Biochemist: Which surface of Imm1, the Actinopolyspora immunity protein, does this nanobody cover?

The target sequence is: MTTIDTATVLTVMFDQHRGSQYAYTPEETATLLDRVVTESTEGNRTTLVTVWDRPARSHHDEGEPQYPPAYLRVAVDPDTGWGAMTWIGTAEVLDTFNPHAPEDAPELVFACDGPDLLPASASLPQTDVRRALTEYTHTGTRPTTVQWQQGYLAL

The starting nanobody is: DVQLVESGGGLVQPGGSLRLSCAASGFTFSDYWMGWFRQAPGKEREFIGGISRDGGRAYYAVSVKGRFTISRDNSKNTLYLQMNSLRPEDTAVYYCAATIYLLPNIEWLLPYWGQGTLVTVSS

Folding the sequences together gives this model.
């Protein structure tokens, strides 16, 4: 399957109280994406990922804030090999869905101003999380290589 | 110009109550999810709770659930925080914030913030 390359910027926020990190080239993108998948989300921190035609900037970044149409919130636990994601948009909030989640699948924690738990049914093998994020970096649209369910914390 | 202006802060005794207001201008208030945050001295900013566009659903942090109530009046472009059973640990600067995203509890995703109002809970 072939996709048309577009000029896109990967923005990652590992620490909600610090500025964003950016990737502009394919090599930078692969390196930063690997950090997203392999680094733990311990310590009440949220990993946010967005792919856009320009750098996303929050009020913690230098310059005028620039907010994209959507973010992925990513949780990974490298010790157990599980991960999960939330798609955060203006019209929808969706959690990943694993139709084959075993009964003992974890309820992963996002650290976002207090612990948030995702349902066990949202937990995927870490390899599926990596595949979905790789797709996202090429398409800029909600990944299709995983299934989605209504977000647990949607208001 | 987008503005959010908090008011109603002050000094209150433990067990007391306060009602905070957040007046909004410069945007279509009813299109935005609204949230309340606070920051105690020496601590990171903490999400308190949020409310849906029409005010029909509210979500609260565990630390304030049952004591605080969030409401909004879209006809007056005003967000409210009713704080009851106040404790010394509720002492903080309280901020309102607005976002178009559907998860108001992610501080990085709220583009508009007020300047804050100080609440002191002390004997």
């Amino acid at each position: 399957m072939t996709t048309i390359d577009t000029a896109t910027v990967l923005t990652v926020m590992f620490d909600q109280h610090r500025g964003s990190q950016y990737a502009y080239t394919p090599e930078e993108t692969a390196t930063l994406l690997d950090r997203v998948v392999t680094e733990s989300t311990e310590g009440n921190r949220t990993t946010l990922v967005t792919v856009w035609d320009r750098p996303a900037r929050s009020h913690h970044d230098e310059g005028e804030p620039q907010y994209p149409p959507a973010y992925l919130r990513v949780a990974v636990d490298p010790d157990t090999g599980w991960g999960a994601m939330t798609w955060i948009g203006t019209a929808e909030v969706l959690d990943t869905f694993n139709p084959h989640a075993p009964e003992d699948a974890p309820e992963l924690v996002f650290a976002c101003d207090g612990p948030d738990l995702l349902p066990a049914s949202a937990s995927l093998p870490q390899t599926d999380v990596r595949r979905a994020l790789t797709e996202y970096t090429h398409t800029g649209t909600r990944p299709t290589t995983v299934q989605w369910q209504q977000g647990y914390l949607a208001l | 110009d987008v503005q959010l202006v908090e008011s109603g802060g002050g000094l209150v005794q433990p067990g007391g109550s306060l009602r905070l207001s957040c007046a909004a201008s410069g945007f279509t208030f009813s299109d935005y999810w609204m949230g309340w945050f606070r920051q105690a001295p020496g601590k990171e900013r903490e999400f308190i709770g949020g409310i849906s566009r029409d005010g029909g659903r509210a979500y609260y942090a565990v630390s304030v659930k049952g004591r605080f109530t969030i409401s909004r009046d879209n006809s007056k472009n005003t967000l409210y925080l009713q704080m009851n059973s106040l404790r010394p640990e509720d002492t903080a600067v309280y901020y309102c914030a607005a976002t178009i995203y559907l998860l108001p509890n992610i501080e990085w995703l709220l583009p508009y913030w007020g300047q804050g109002t100080l609440v002191t809970v002390s004997s």

Structural biologist: It covers a largely hydrophobic patch of strands and the surrounding loops, mostly with CDR3. Every structure and change in binding here is a prediction, not a measurement. Numbering is sequential along each chain and follows no antibody scheme.

Biochemist: Take proline in place of Trp108, in CDR3. Is that mutation enhancing, neutral or detrimental?

Structural biologist: Strongly detrimental to predicted affinity. The tryptophan lies against the target's Met13 through Gln16, Leu48 and His60, while the proline design has no reliable placement. Proline's constrained backbone may distort the loop.

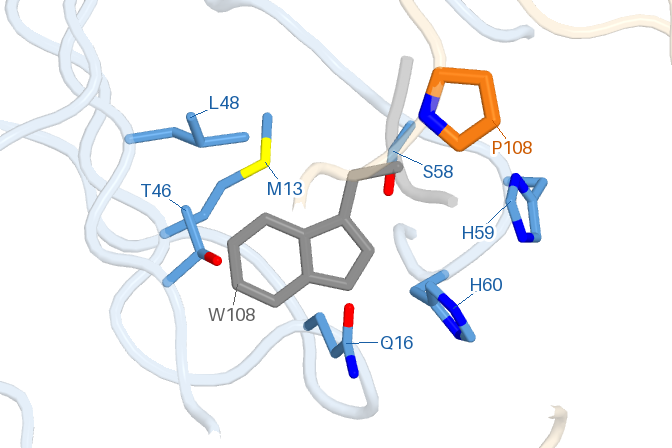
Proline (orange) in place of Trp108 (gray), laid onto the earlier pose, with target residues in blue, including Met13, Gln16 and Leu48. The close-ups each come from a single predicted structure, whose polar contacts are dashed; a bond that most other predictions lack is treated as absent in the text.

Biochemist: Would arginine in place of Trp108 improve on the incumbent, our best design so far?

Structural biologist: No, a large predicted setback, again without a dependable pose. A long, charged side chain probably sits badly beside the target's Met13 and Leu48.

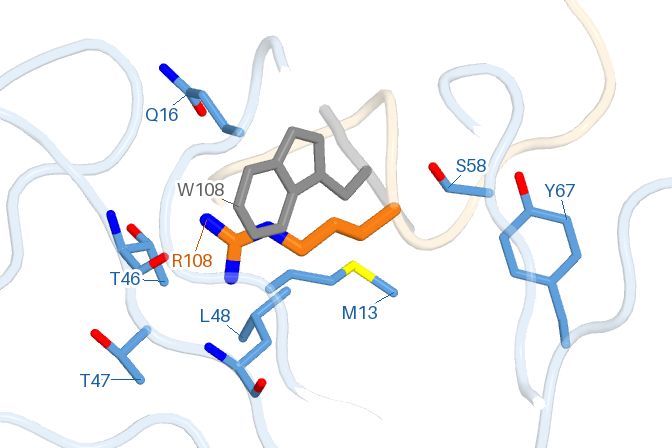
Arginine in place of Trp108, laid onto the earlier pose near target Met13, Gln16 and Leu48.

Biochemist: Is binding better with tryptophan in place of Tyr101, in CDR3?

Structural biologist: No, it is predicted to be far worse. Tyrosine nestles among the target's Tyr67, Tyr71 and Ile88 through Thr90, and hydrogen-bonds to the Pro68 backbone. Tryptophan is bulkier and lacks the hydroxyl, which may explain why no convincing complex emerges.

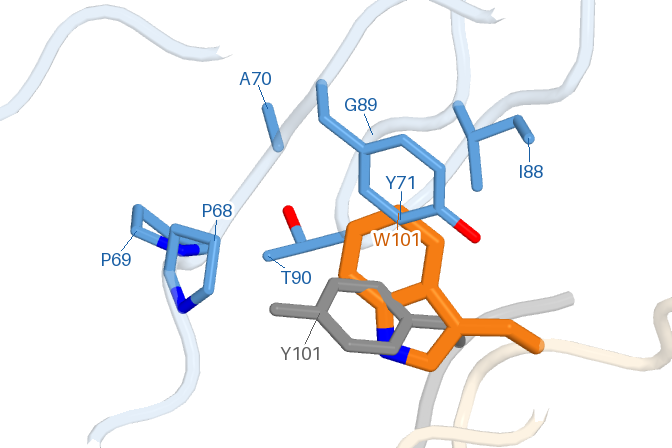
Tryptophan in place of Tyr101, near target Pro68, Tyr71 and Ile88.

Biochemist: Up, down or flat with serine in place of Leu110, in CDR3?

Structural biologist: Predicted binding is flat, so leucine stays. Both residues only graze the target's His59 and Tyr67, so there seems little to lose.

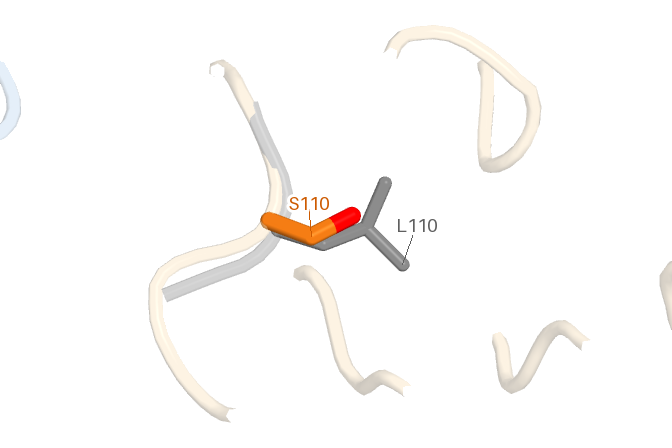
Serine in place of Leu110, with no target residue close enough to draw.

Biochemist: How would you classify methionine in place of Arg57, in CDR2?

Structural biologist: Neutral for computed affinity. Arginine brushes the target's Ala154 and Leu155. Methionine rests more fully on Leu155, but does not displace the incumbent.

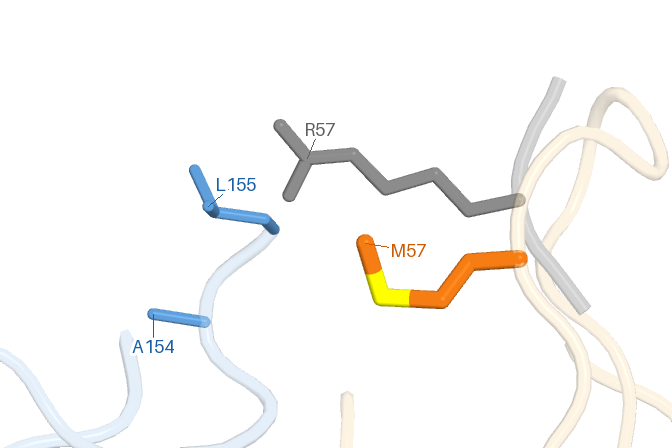
Methionine in place of Arg57, near target Ala154 and Leu155.

Biochemist: Would methionine in place of Leu109, in CDR3, improve our hit?

Structural biologist: No, it is modelled as a lateral change. Both touch the target's Leu48, Tyr71 and Ile88, suggesting this hydrophobic patch accepts either. Nearby, the binder's Trp108 trades target His60 for Ser58.

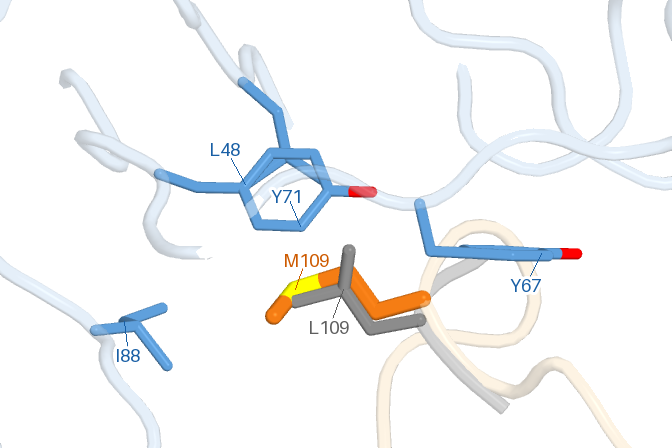
Methionine in place of Leu109, near target Leu48, Tyr71 and Ile88.

Biochemist: With glycine in place of Trp33, in CDR1, is binding better or not?

Structural biologist: Much worse, by the prediction. Tryptophan leans on the target's Leu155, and with glycine the docking is uncertain. Removing the ring presumably costs that contact and may loosen the binder's own loops.

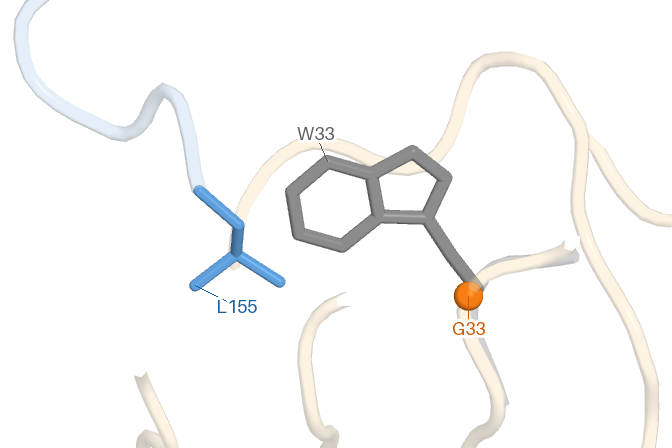
Glycine in place of Trp33, laid onto the earlier pose beside target Leu155.

Biochemist: Does binding go up, down or stay flat with tyrosine in place of Leu109?

Structural biologist: Down, in the model, with no trustworthy pose. The ring may be too large for the space leucine fills against target Leu48, Tyr71 and Ile88.

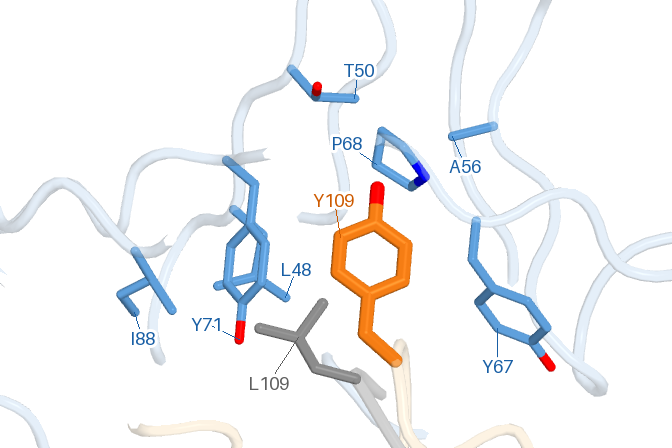
Tyrosine in place of Leu109, near target Leu48, Tyr67, Tyr71 and Ile88.

Biochemist: And lysine in place of Leu109: enhancing, neutral or detrimental?

Structural biologist: Severely detrimental to expected binding, and the placement is again unresolved. Lysine would bring a charge into that same hydrophobic patch, a likely penalty. The starting design remains the incumbent.

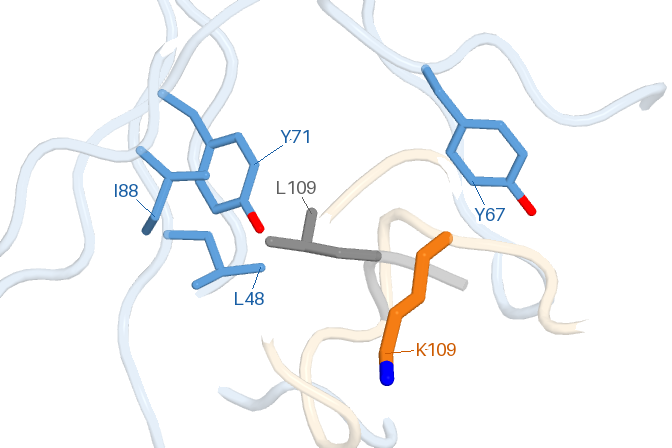
Lysine in place of Leu109, near target Leu48, Tyr71 and Ile88.

Biochemist: Would glutamine in place of Pro111, in CDR3, be an improvement?

Structural biologist: Yes, a large predicted improvement, and it becomes the incumbent. Both residues lie against the target's Tyr67. The binder's Trp108 gains target Ser58, but that also happens in the neutral Met109 design, so the contacts explain little. Perhaps glutamine frees the backbone while preserving the packing.

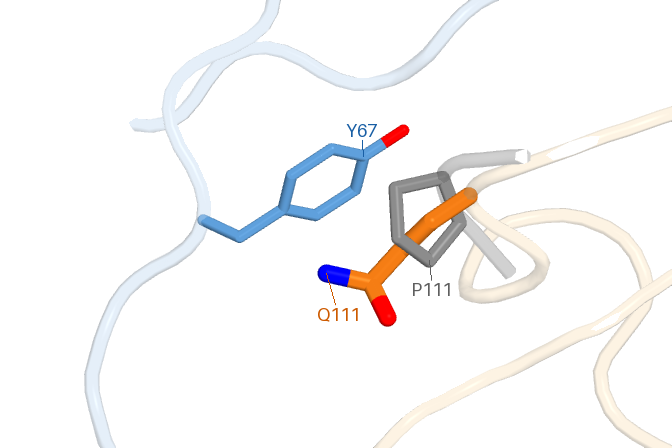
Glutamine in place of Pro111, beside target Tyr67.

Biochemist: Is binding better with serine in place of Gln111?

Structural biologist: No, it is computed to be far worse. Packing against target Tyr67 gives way to a backbone hydrogen bond, and the pose shifts. The binder's Glu44 loses target His17, while its Ile106 leaves target Leu48 for Phe110 and Leu153. Merely removing proline seems insufficient, and serine may be too short.

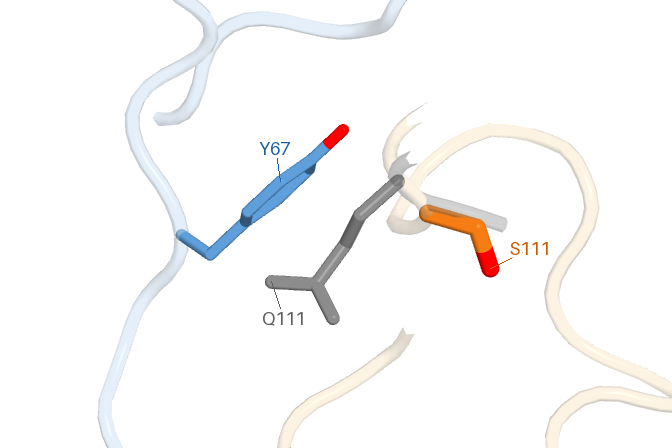
Serine in place of Gln111, beside target Tyr67.

Biochemist: Tyrosine in place of Leu110: up, down or flat?

Structural biologist: Predicted binding goes up, and Tyr110 joins Gln111 in the incumbent. Like leucine, it only skims target His59 and Tyr67. Elsewhere, the binder's Glu107 gains a hydrogen bond to His59 and its Leu109 gains contact with Ile88, while its Arg57 and Trp113 lose hydrogen bonds. The benefit may be indirect, but the contacts leave it unclear.

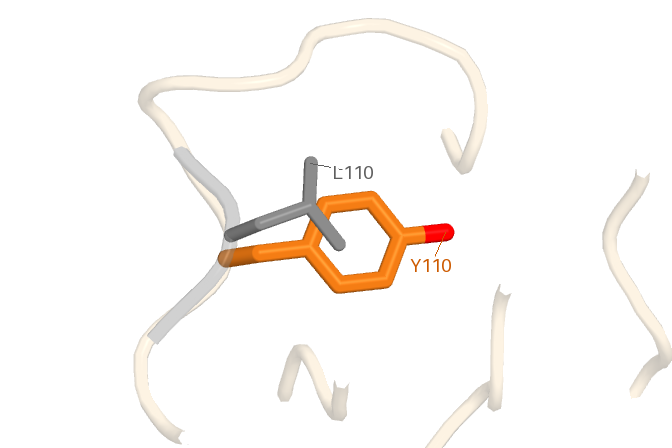
Tyrosine in place of Leu110, with no target residue close enough to draw.

Biochemist: How would you classify tyrosine in place of Gln111?

Structural biologist: Detrimental to modelled affinity, so glutamine stays. Tyrosine still meets target Tyr67, but the binder's Leu102 loses target Val93. The larger ring might nudge the loop.

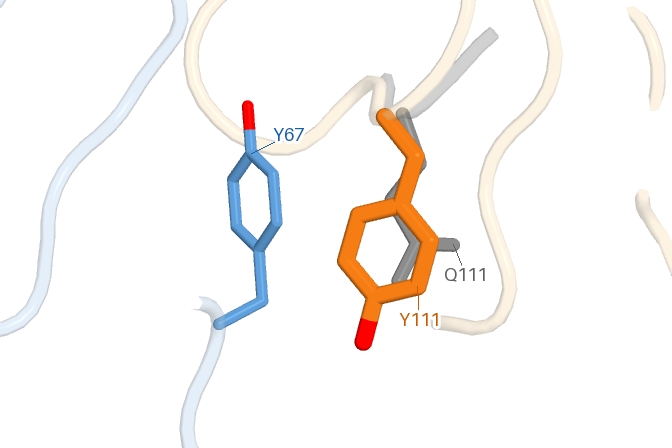
Tyrosine in place of Gln111, beside target Tyr67.

Biochemist: Would serine in place of Asn105, in CDR3, beat the incumbent?

Structural biologist: No, the prediction is a sideways move, and asparagine stays. Either small polar residue hydrogen-bonds to the target's Asp116, which probably accounts for the tie.

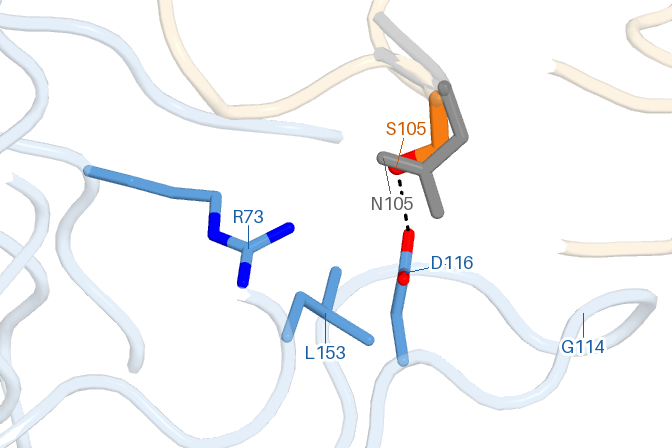
Serine in place of Asn105, near target Arg73 and Asp116.

Biochemist: Is binding better with glutamine in place of Glu107, in CDR3?

Structural biologist: No, it is expected to be worse. Glutamate hydrogen-bonds to the target's His59 and His60, whereas glutamine makes only glancing contact there. Since the two are similar in size, the histidines appear to prefer a carboxylate.

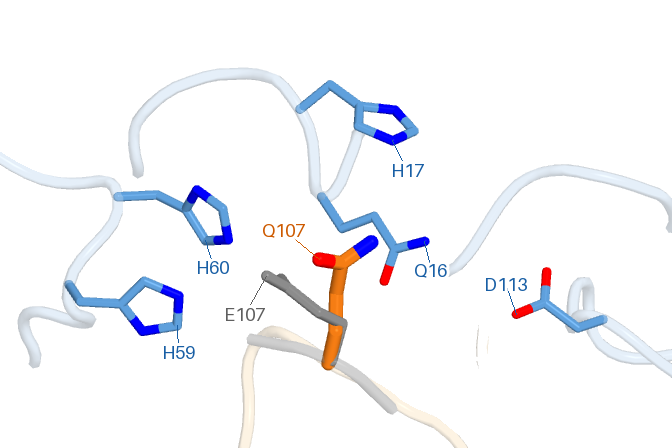
Glutamine in place of Glu107, near target Gln16, His17, His59 and His60.

Biochemist: Up, down or flat with asparagine in place of Trp108?

Structural biologist: Flat, as computed, so the incumbent holds. Asparagine keeps target Met13 and Gln16, and exchanges Leu48 and His60 for Ser58. The binder's Glu107 gains hydrogen bonds to target Gln16 and His17, while its Glu44 loses one to His17. Gains may offset losses, and the big ring looks dispensable.

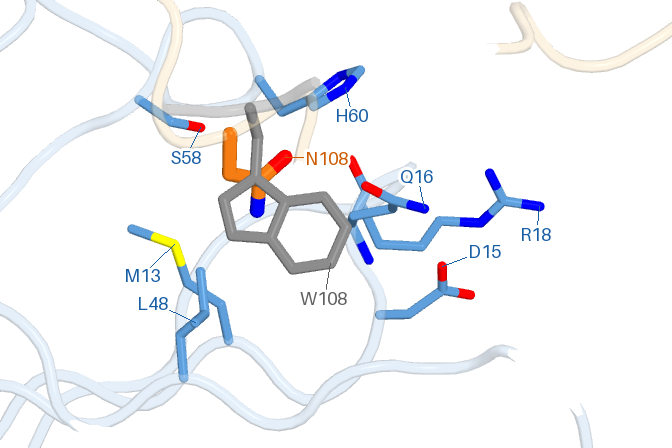
Asparagine in place of Trp108, near target Met13, Gln16 and Ser58.

Biochemist: Is serine in place of Trp108 enhancing, neutral or detrimental?

Structural biologist: Enhancing for predicted affinity, and it is kept. Serine retains target Met13 and Gln16 while giving up Leu48 and His60. Target Gln16 now also touches the binder's Ile106 and makes a backbone hydrogen bond with its Glu107. A small residue may let the loop settle closer, outweighing a new like-charge approach between binder Glu44 and target Asp15.

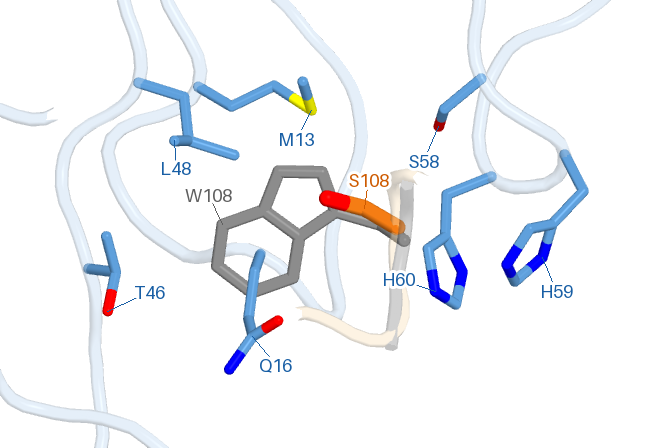
Serine in place of Trp108, near target Met13, Gln16, Leu48 and His60.

Biochemist: Which design is best overall?

Structural biologist: The one carrying Ser108, Tyr110 and Gln111, which has a confidently modelled interface and is predicted to bind far better than the start.

Its sequence is: DVQLVESGGGLVQPGGSLRLSCAASGFTFSDYWMGWFRQAPGKEREFIGGISRDGGRAYYAVSVKGRFTISRDNSKNTLYLQMNSLRPEDTAVYYCAATIYLLPNIESLYQYWGQGTLVTVSS

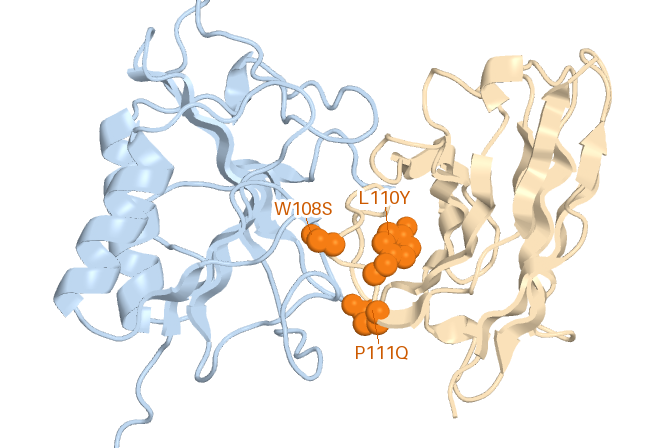
The whole complex, with Imm1 pale blue, the binder pale orange, and its Ser108, Tyr110 and Gln111 side chains as orange spheres.

Biochemist: So what does this target want from a binder?

Structural biologist: The predictions favor a CDR3 that covers the strands with well-fitted hydrophobic groups: tyrosine at binder position 101 and leucine or methionine at 109, supported from CDR1 by Trp33 against target Leu155. Toward the target's loops, they favor glutamate at 107 for His59 and His60, asparagine or serine at 105 for Asp116, serine at 108 beside Gln16, and glutamine at 111 against Tyr67. Tyrosine at 110 helps despite little direct contact.

They disfavor lysine or tyrosine at 109, tryptophan at 101, glycine at 33, glutamine at 107, and proline or arginine at 108. At 111, proline, serine and tyrosine all trail glutamine. Fit appears to matter more than bulk, so a side chain with many contacts is not necessarily the best one for its position.